# Nanobody mutants against a DUF503 protein

The target is the DUF503 domain-containing protein from Bacteria division WOR-3.

Target sequence: MSVGLLLLDCFVNQSRSLKDKRRIIKSMTERLRRNFNIAICEVEYQNQWQRARLAIVLVNTRWSMAQRTISRILGFFERDRRIELLNAETQKLY

Starting nanobody, numbered sequentially: EVQLVESGGGLVQPGGSLRLSCAASGFPPGDKYVIGWVRRAPGKGEELVARLRNSTGDTSYADSVKGRFTISADISKNTAYLQMNSLRVEDTAVYYCARRLEVTPEDPSFRAYWGQGTLVTVSS

Predicted starting complex, target first:
């Protein structure tokens, strides 16, 4: 069993307000929850119009399988035109 | 060693133009990159003003700069540019160049690099 933490620093492109950012982040986090077995929340920059820091926790039977899920999550962000990743950090918690 | 160095900032009057440059060193020229310009103004959060995906040429702009700013790259010089036209007082900020590898299923590694920033001041 492995537990992973993925920390993402994102910009929400073309956001004009906190309301716009929150709507787009909510849409993305809901899509991620539907496609992956994860827990996710915004952990920093809640009061900024474009910037968000997201934390994702996942569990899998082996670390190599957790890493594959992380790669698929990163690809999910790469394909979304509304969000740009600035940084991503992966930690093996267990 | 990988480095990004911005240049071209300065003082300009409203309605004026500046061209920022971001010279990269230590990057292989064949890699696929996402190149961006982020600005930070006092009392405001950070804003991604422009982004270029070098593999496709696809660009994206913040609404606040659309039609006024143009991002481009000269691959042979390993340099990205931000052409800023019709500058306004609210464009005053420190502008940072960022570059990262494109994430693909074949290469899921993530590496991002930032320059030191260059100050742009727009005032009468």
């Amino acid at each position: 069993m492995s537990v992973g933490l993925l920390l993402l620093d994102c910009f929400v492109n073309q956001s004009r307000s906190l309301k716009d950012k929150r709507r787009i982040i909510k849409s993305m986090t809901e899509r991620l929850r539907r496609n992956f077995n994860i827990a996710i929340c915004e952990v920093e920059y809640q009061n900024q119009w474009q910037r968000a820091r997201l934390a994702i926790v996942l569990v899998n039977t082996r670390w190599s399988m957790a890493q594959r899920t992380i790669s698929r999550i990163l690809g999910f962000f790469e394909r979304d035109r509304r969000i740009e990743l600035l940084n991503a950090e992966t930690q093996k918690l267990y | 060693e990988v480095q990004l160095v911005e240049s071209g900032g300065g003082l300009v009057q409203p309605g004026g133009s500046l061209r920022l440059s971001c010279a990269a060193s230590g990057f292989p020229p064949g890699d696929k990159y996402v190149i961006g310009w982020v600005r930070r103004a006092p009392g405001k959060g950070e804003e991604l003003v422009a982004r270029l995906r070098n593999s496709t040429g696809d660009t994206s702009y913040a609404d606040s700069v659309k039609g006024r700013f143009t991002i481009s790259a000269d691959i042979s010089k390993n340099t990205a540019y931000l052409q800023m036209n019709s500058l306004r007082v609210e464009d005053t900020a420190v502008y940072y160049c960022a570059r990262r590898l494109e994430v693909t299923p074949e290469d899921p590694s993530f590496r991002a690099y930032w320059g030191q920033g260059t100050l742009v001041t727009v005032s009468s």

All structures and outcomes here are computed, not measured.

## 1. R100Q

Q: In the binder's CDR3, R100 forms salt bridges with target E78 and E84 and hydrogen-bonds to the backbone of L85. Would predicted binding be better or worse after R100Q?

A: Far worse. The mutant cannot be placed reliably on the target. Neutral glutamine probably fails to replace arginine's pairing with the acidic patch.

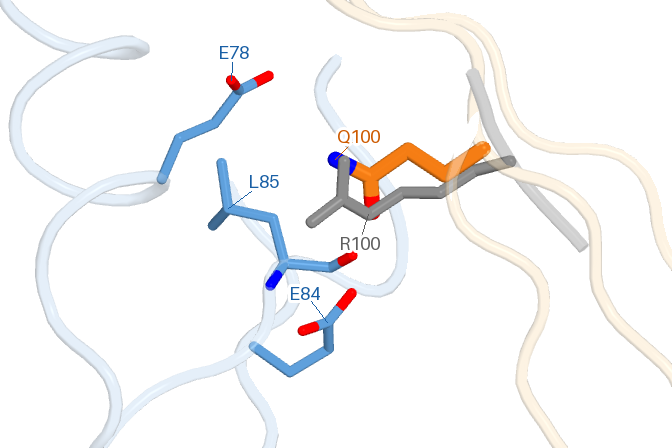
R100Q (old side chain gray, new orange) beside target E78, E84 and L85 (blue). Each close-up shows one of several predicted models, with close polar atoms joined by dashes; a bond that most other predictions lack is treated as absent in the text.

## 2. F110L

Q: CDR3's F110 lies against target strand residues L85, L86, N87 and A88. Following F110L, how does predicted binding compare with the running best, still the starting design?

A: It is comparable, so F110 stays. Leucine contacts N87 and A88, with a backbone hydrogen bond to the latter, and seems an adequate nonpolar substitute.

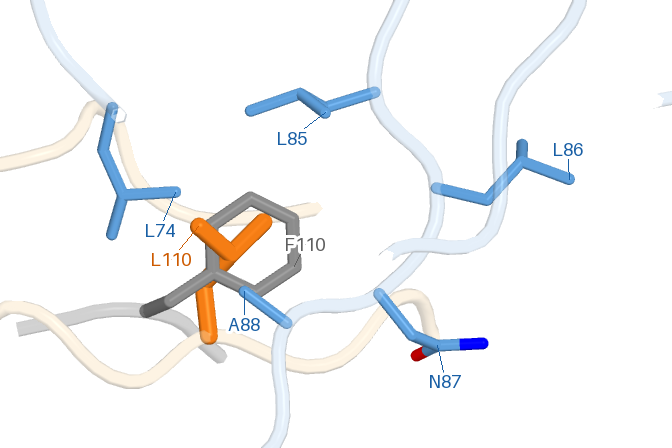
F110L with target L74 and L85 through A88.

## 3. F110Y

Q: Briefly, what is F110Y, against that same target strand, expected to do to binding?

A: Impair it. No dependable structure emerges, but tyrosine's added hydroxyl may be too polar or bulky for this leucine-lined site.

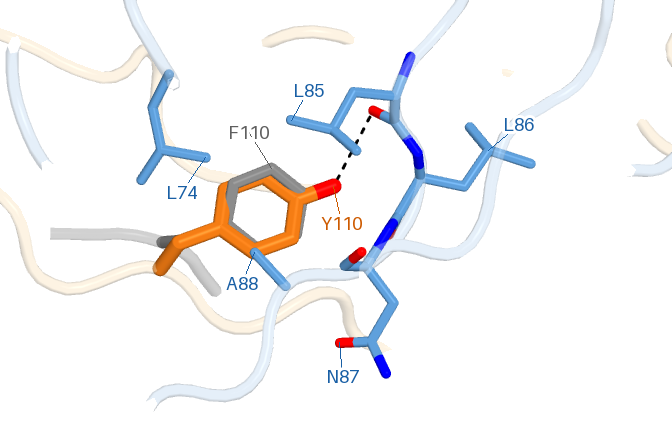
F110Y with target L74 and L85 through A88.

## 4. F110I

Q: Would modelled binding be better or worse after F110I, again replacing the ring that covers target L85 through A88?

A: Neither; it should be similar, and F110 remains. Isoleucine touches L85, N87 and A88 and bonds backbone to backbone with A88, suggesting that an aromatic ring is optional.

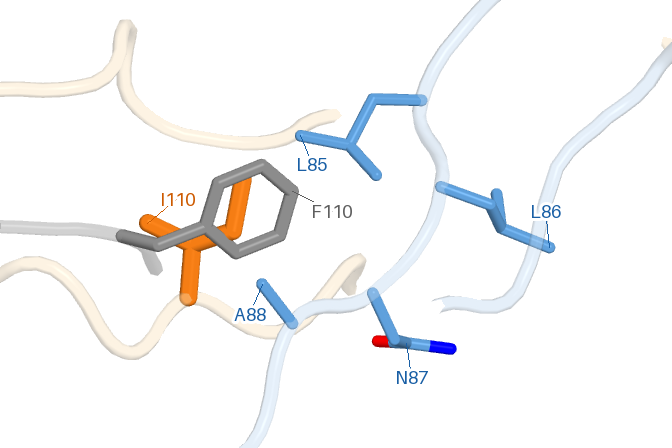
F110I with target L85 through A88.

## 5. E106G

Q: CDR3's E106 makes no lasting contact with the target. Following E106G, how does the binder compare with the running best?

A: It is predicted to bind better and becomes the running best. G106 grazes target S71, and binder E47 gains contact with target W49. Glycine's flexibility, or the removal of a charge, may help the loop settle.

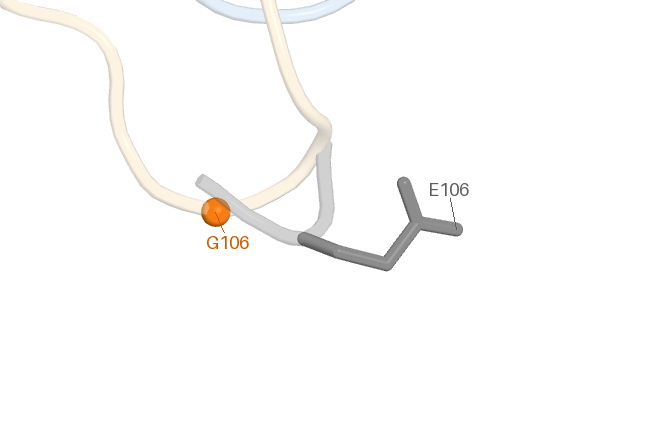
E106G, with the old binder overlaid on the new pose and no target residue near enough to draw.

## 6. F110V

Q: Binder F110 now spans target L85 through A88 with a backbone hydrogen bond to A88. What is the predicted effect of F110V on binding?

A: Essentially none, so F110 is retained. Valine keeps that bond and the N87 and A88 contacts. Binder R100 loses target L86 and binder S109 loses target T90, yet a small nonpolar side chain apparently suffices.

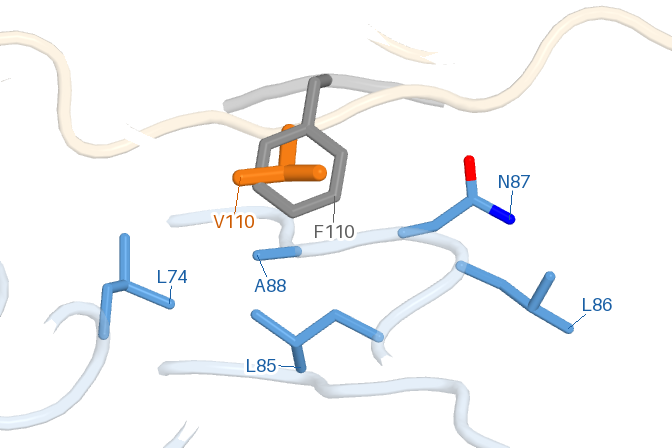
F110V with target L74 and L85 through A88.

## 7. R51K

Q: CDR2's R51 rests against target E84 in a salt bridge, near the target's likewise positive R81. Would predicted binding be better or worse after R51K?

A: Worse. Lysine keeps the bridge, but binder E47, L48 and D58 lose their links to target W49, Q50 and R81, respectively. The cost may lie in those indirect losses.

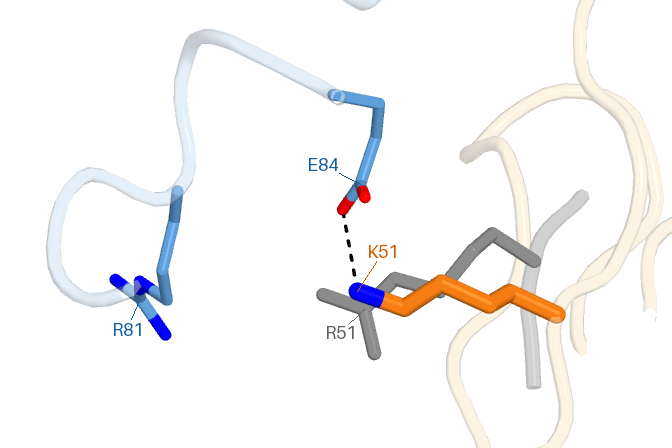
R51K with target R81 and E84.

## 8. R53Y

Q: CDR2's R53 forms a salt bridge with E78 on a target helix. Following R53Y, how does modelled binding compare with the running best?

A: It is far worse. Tyrosine offers E78 only a hydrogen bond. Although new hydrogen bonds appear elsewhere, binder E47 and D58 part from target W49 and R81. E78 probably needs a positive partner here.

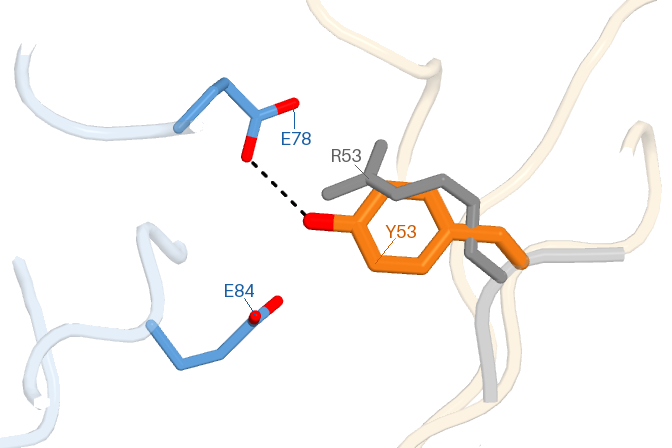
R53Y with target E78 and E84.

## 9. R100M

Q: Binder R100 now pairs with target E78, hydrogen-bonds to the L85 backbone and leans on L85 and L86. What should R100M do to computed binding?

A: Impair it greatly. Methionine keeps only the L86 contact. Together with R100Q, this suggests that the site depends on arginine's charged, hydrogen-bonding tip.

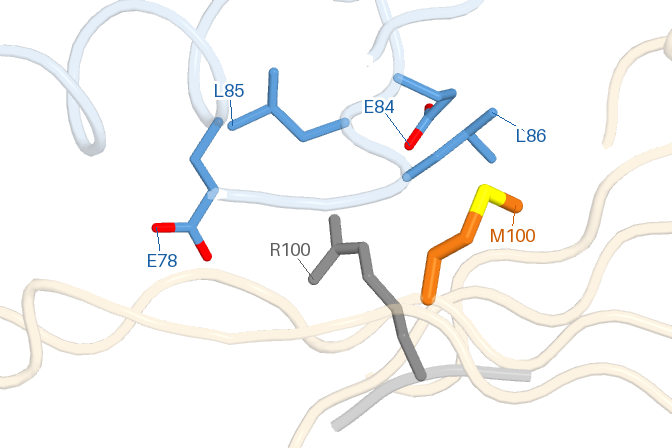
R100M with target E78, E84, L85 and L86.

## 10. D107T

Q: CDR3's D107 has no consistent partner on the target. Would predicted binding be better or worse after D107T?

A: Better, making E106G+D107T the running best. Threonine only brushes target L74, which hardly explains the gain. Shedding a negative charge near that nonpolar residue may help.

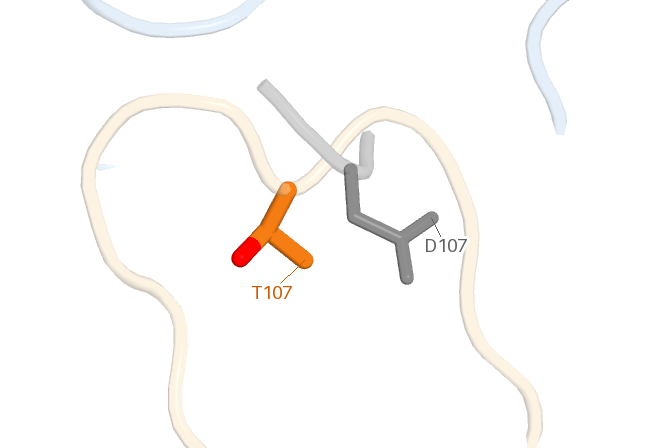
D107T, with no target residue close enough to show.

## 11. R51S

Q: Binder R51 still pairs with target E84, close to R81. Following R51S, how does predicted binding compare with the running best?

A: It is comparable, and R51 stays. Serine scarcely reaches E84, while binder Y61 gains a hydrogen bond to target Q14. Relief from R81's repulsion might offset the lost bridge. Since lysine fares worse, charge alone cannot explain this position.

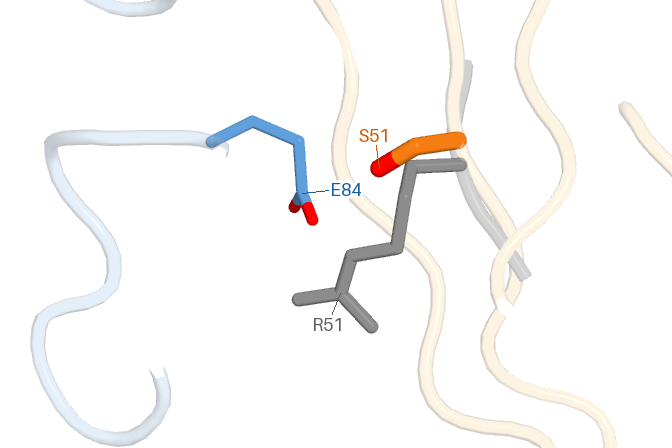
R51S with target E84.

## 12. T104S

Q: CDR3's T104 just skims target S71. Briefly, what is T104S expected to do to binding?

A: Very little, so the change is not kept. Serine makes the same faint contact, suggesting that threonine's methyl group contributes little.

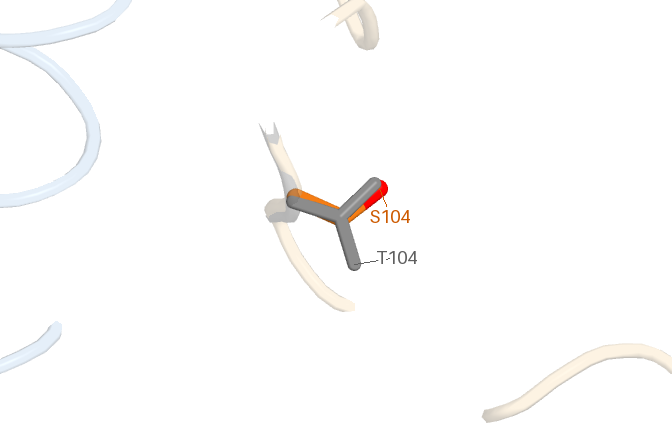
T104S, with no target residue in drawing range.

## 13. T59L

Q: CDR2's T59 lightly touches target R81. Would modelled binding be better or worse after T59L?

A: Neither, and T59 remains. L59 forms a hydrogen bond with R81, but through the backbone, so the side chain probably matters little.

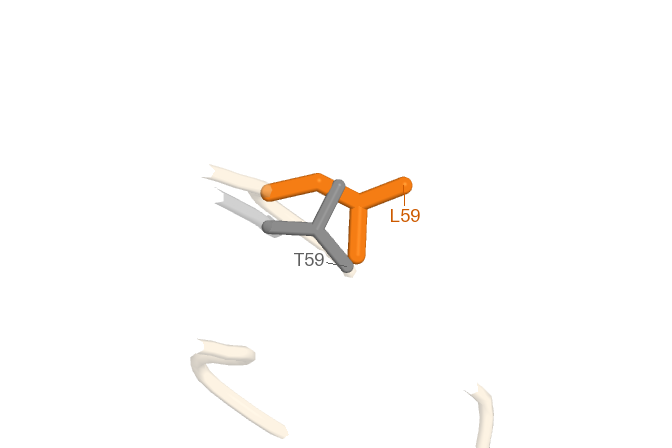
T59L, with no target residue near enough to appear.

## 14. F110N

Q: Binder F110 still covers target L85 through A88 and hydrogen-bonds to A88. Following F110N, how does predicted binding compare with the running best?

A: It is far worse. The backbone bond survives, but the packing disappears, and binder E47 and D58 lose target W49 and R81. Because leucine, isoleucine and valine are tolerated, polarity is a likelier cause than size.

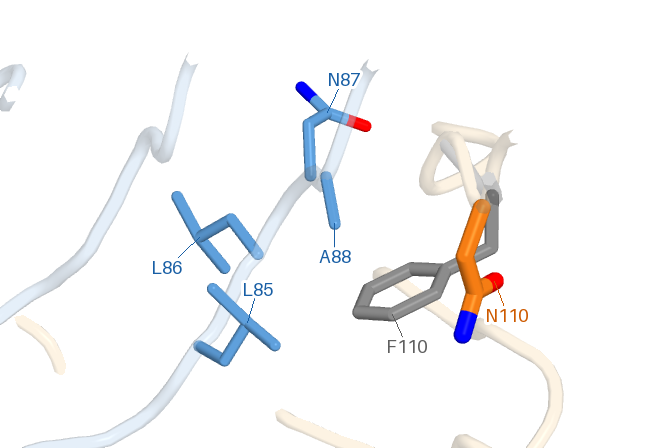
F110N with target L85 through A88.

## 15. P108V

Q: CDR3's P108 makes a backbone hydrogen bond to target T90. What is the predicted effect of P108V on binding?

A: It improves binding in the model, and the change joins the running best. Valine keeps the bond and nestles against target helix residues Q67 and I70. Binder T107 and Y61 gain backbone hydrogen bonds to target S71 and Q14, respectively. Added nonpolar contact and release from proline's rigid ring may both contribute.

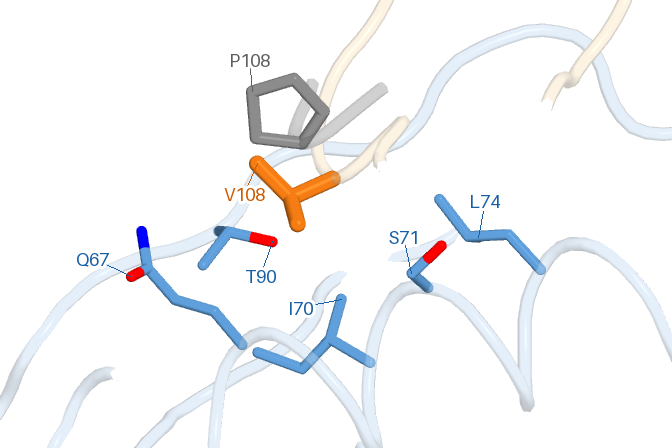
P108V with target Q67, I70, S71, L74 and T90.

## 16. P105T

Q: CDR3's P105 makes only glancing contact with target S71. Would computed binding be better or worse after P105T?

A: Neither, so P105 stays. Threonine touches S71 just as lightly, and this position seems to add little to the interface.

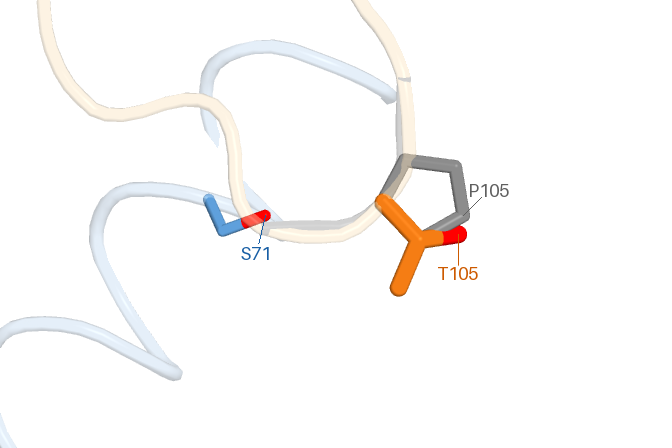
P105T with target S71.

## 17. D58G

Q: CDR2's D58 forms a salt bridge with target loop residue R81. Following D58G, how does predicted binding compare with the running best?

A: It is comparable, and D58 is kept. Glycine has no stable contact, and binder S60 loses its hydrogen bond to target N13. Both links appear dispensable.

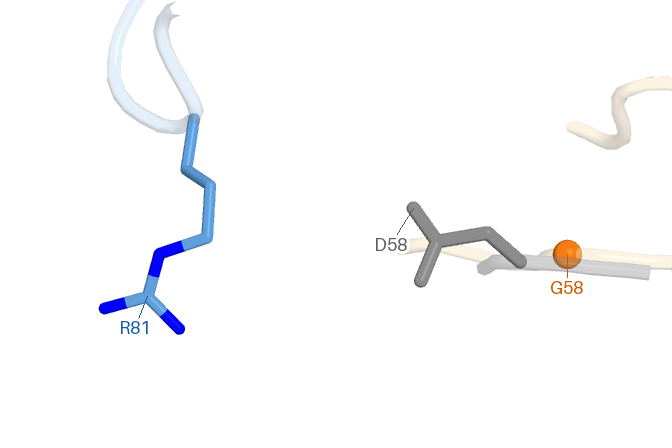
D58G with target R81.

## What the predictions favor

The best design overall is E106G+D107T+P108V, predicted to bind far better than the start, with a confidently modelled interface.

Final sequence: EVQLVESGGGLVQPGGSLRLSCAASGFPPGDKYVIGWVRRAPGKGEELVARLRNSTGDTSYADSVKGRFTISADISKNTAYLQMNSLRVEDTAVYYCARRLEVTPGTVSFRAYWGQGTLVTVSS

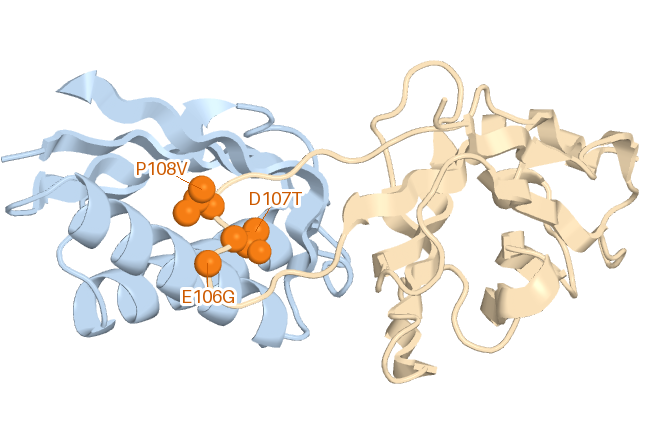
The final complex, with the target pale blue, the binder pale orange and the changed side chains as orange spheres.

The predictions favor arginine at binder positions 53 and 100, facing the target's acidic E78 and E84, and a nonpolar residue at 110 against the L85 to A88 strand. Phenylalanine, leucine, isoleucine and valine all serve there. The framework adds nonpolar contacts, with V38 and L48 on target F11 and W114 on target L86, though no mutant tests them.

Near the target helix carrying I70, S71 and L74, the favored CDR3 has uncharged G106 and T107 and nonpolar V108. Binder positions 58, 59, 104 and 105 each tolerate the one substitution tried, and 51 accepts serine.

The predictions argue against lysine at 51, tyrosine at 110 and, most strongly, asparagine at 110 or giving up the arginine at 53 or 100.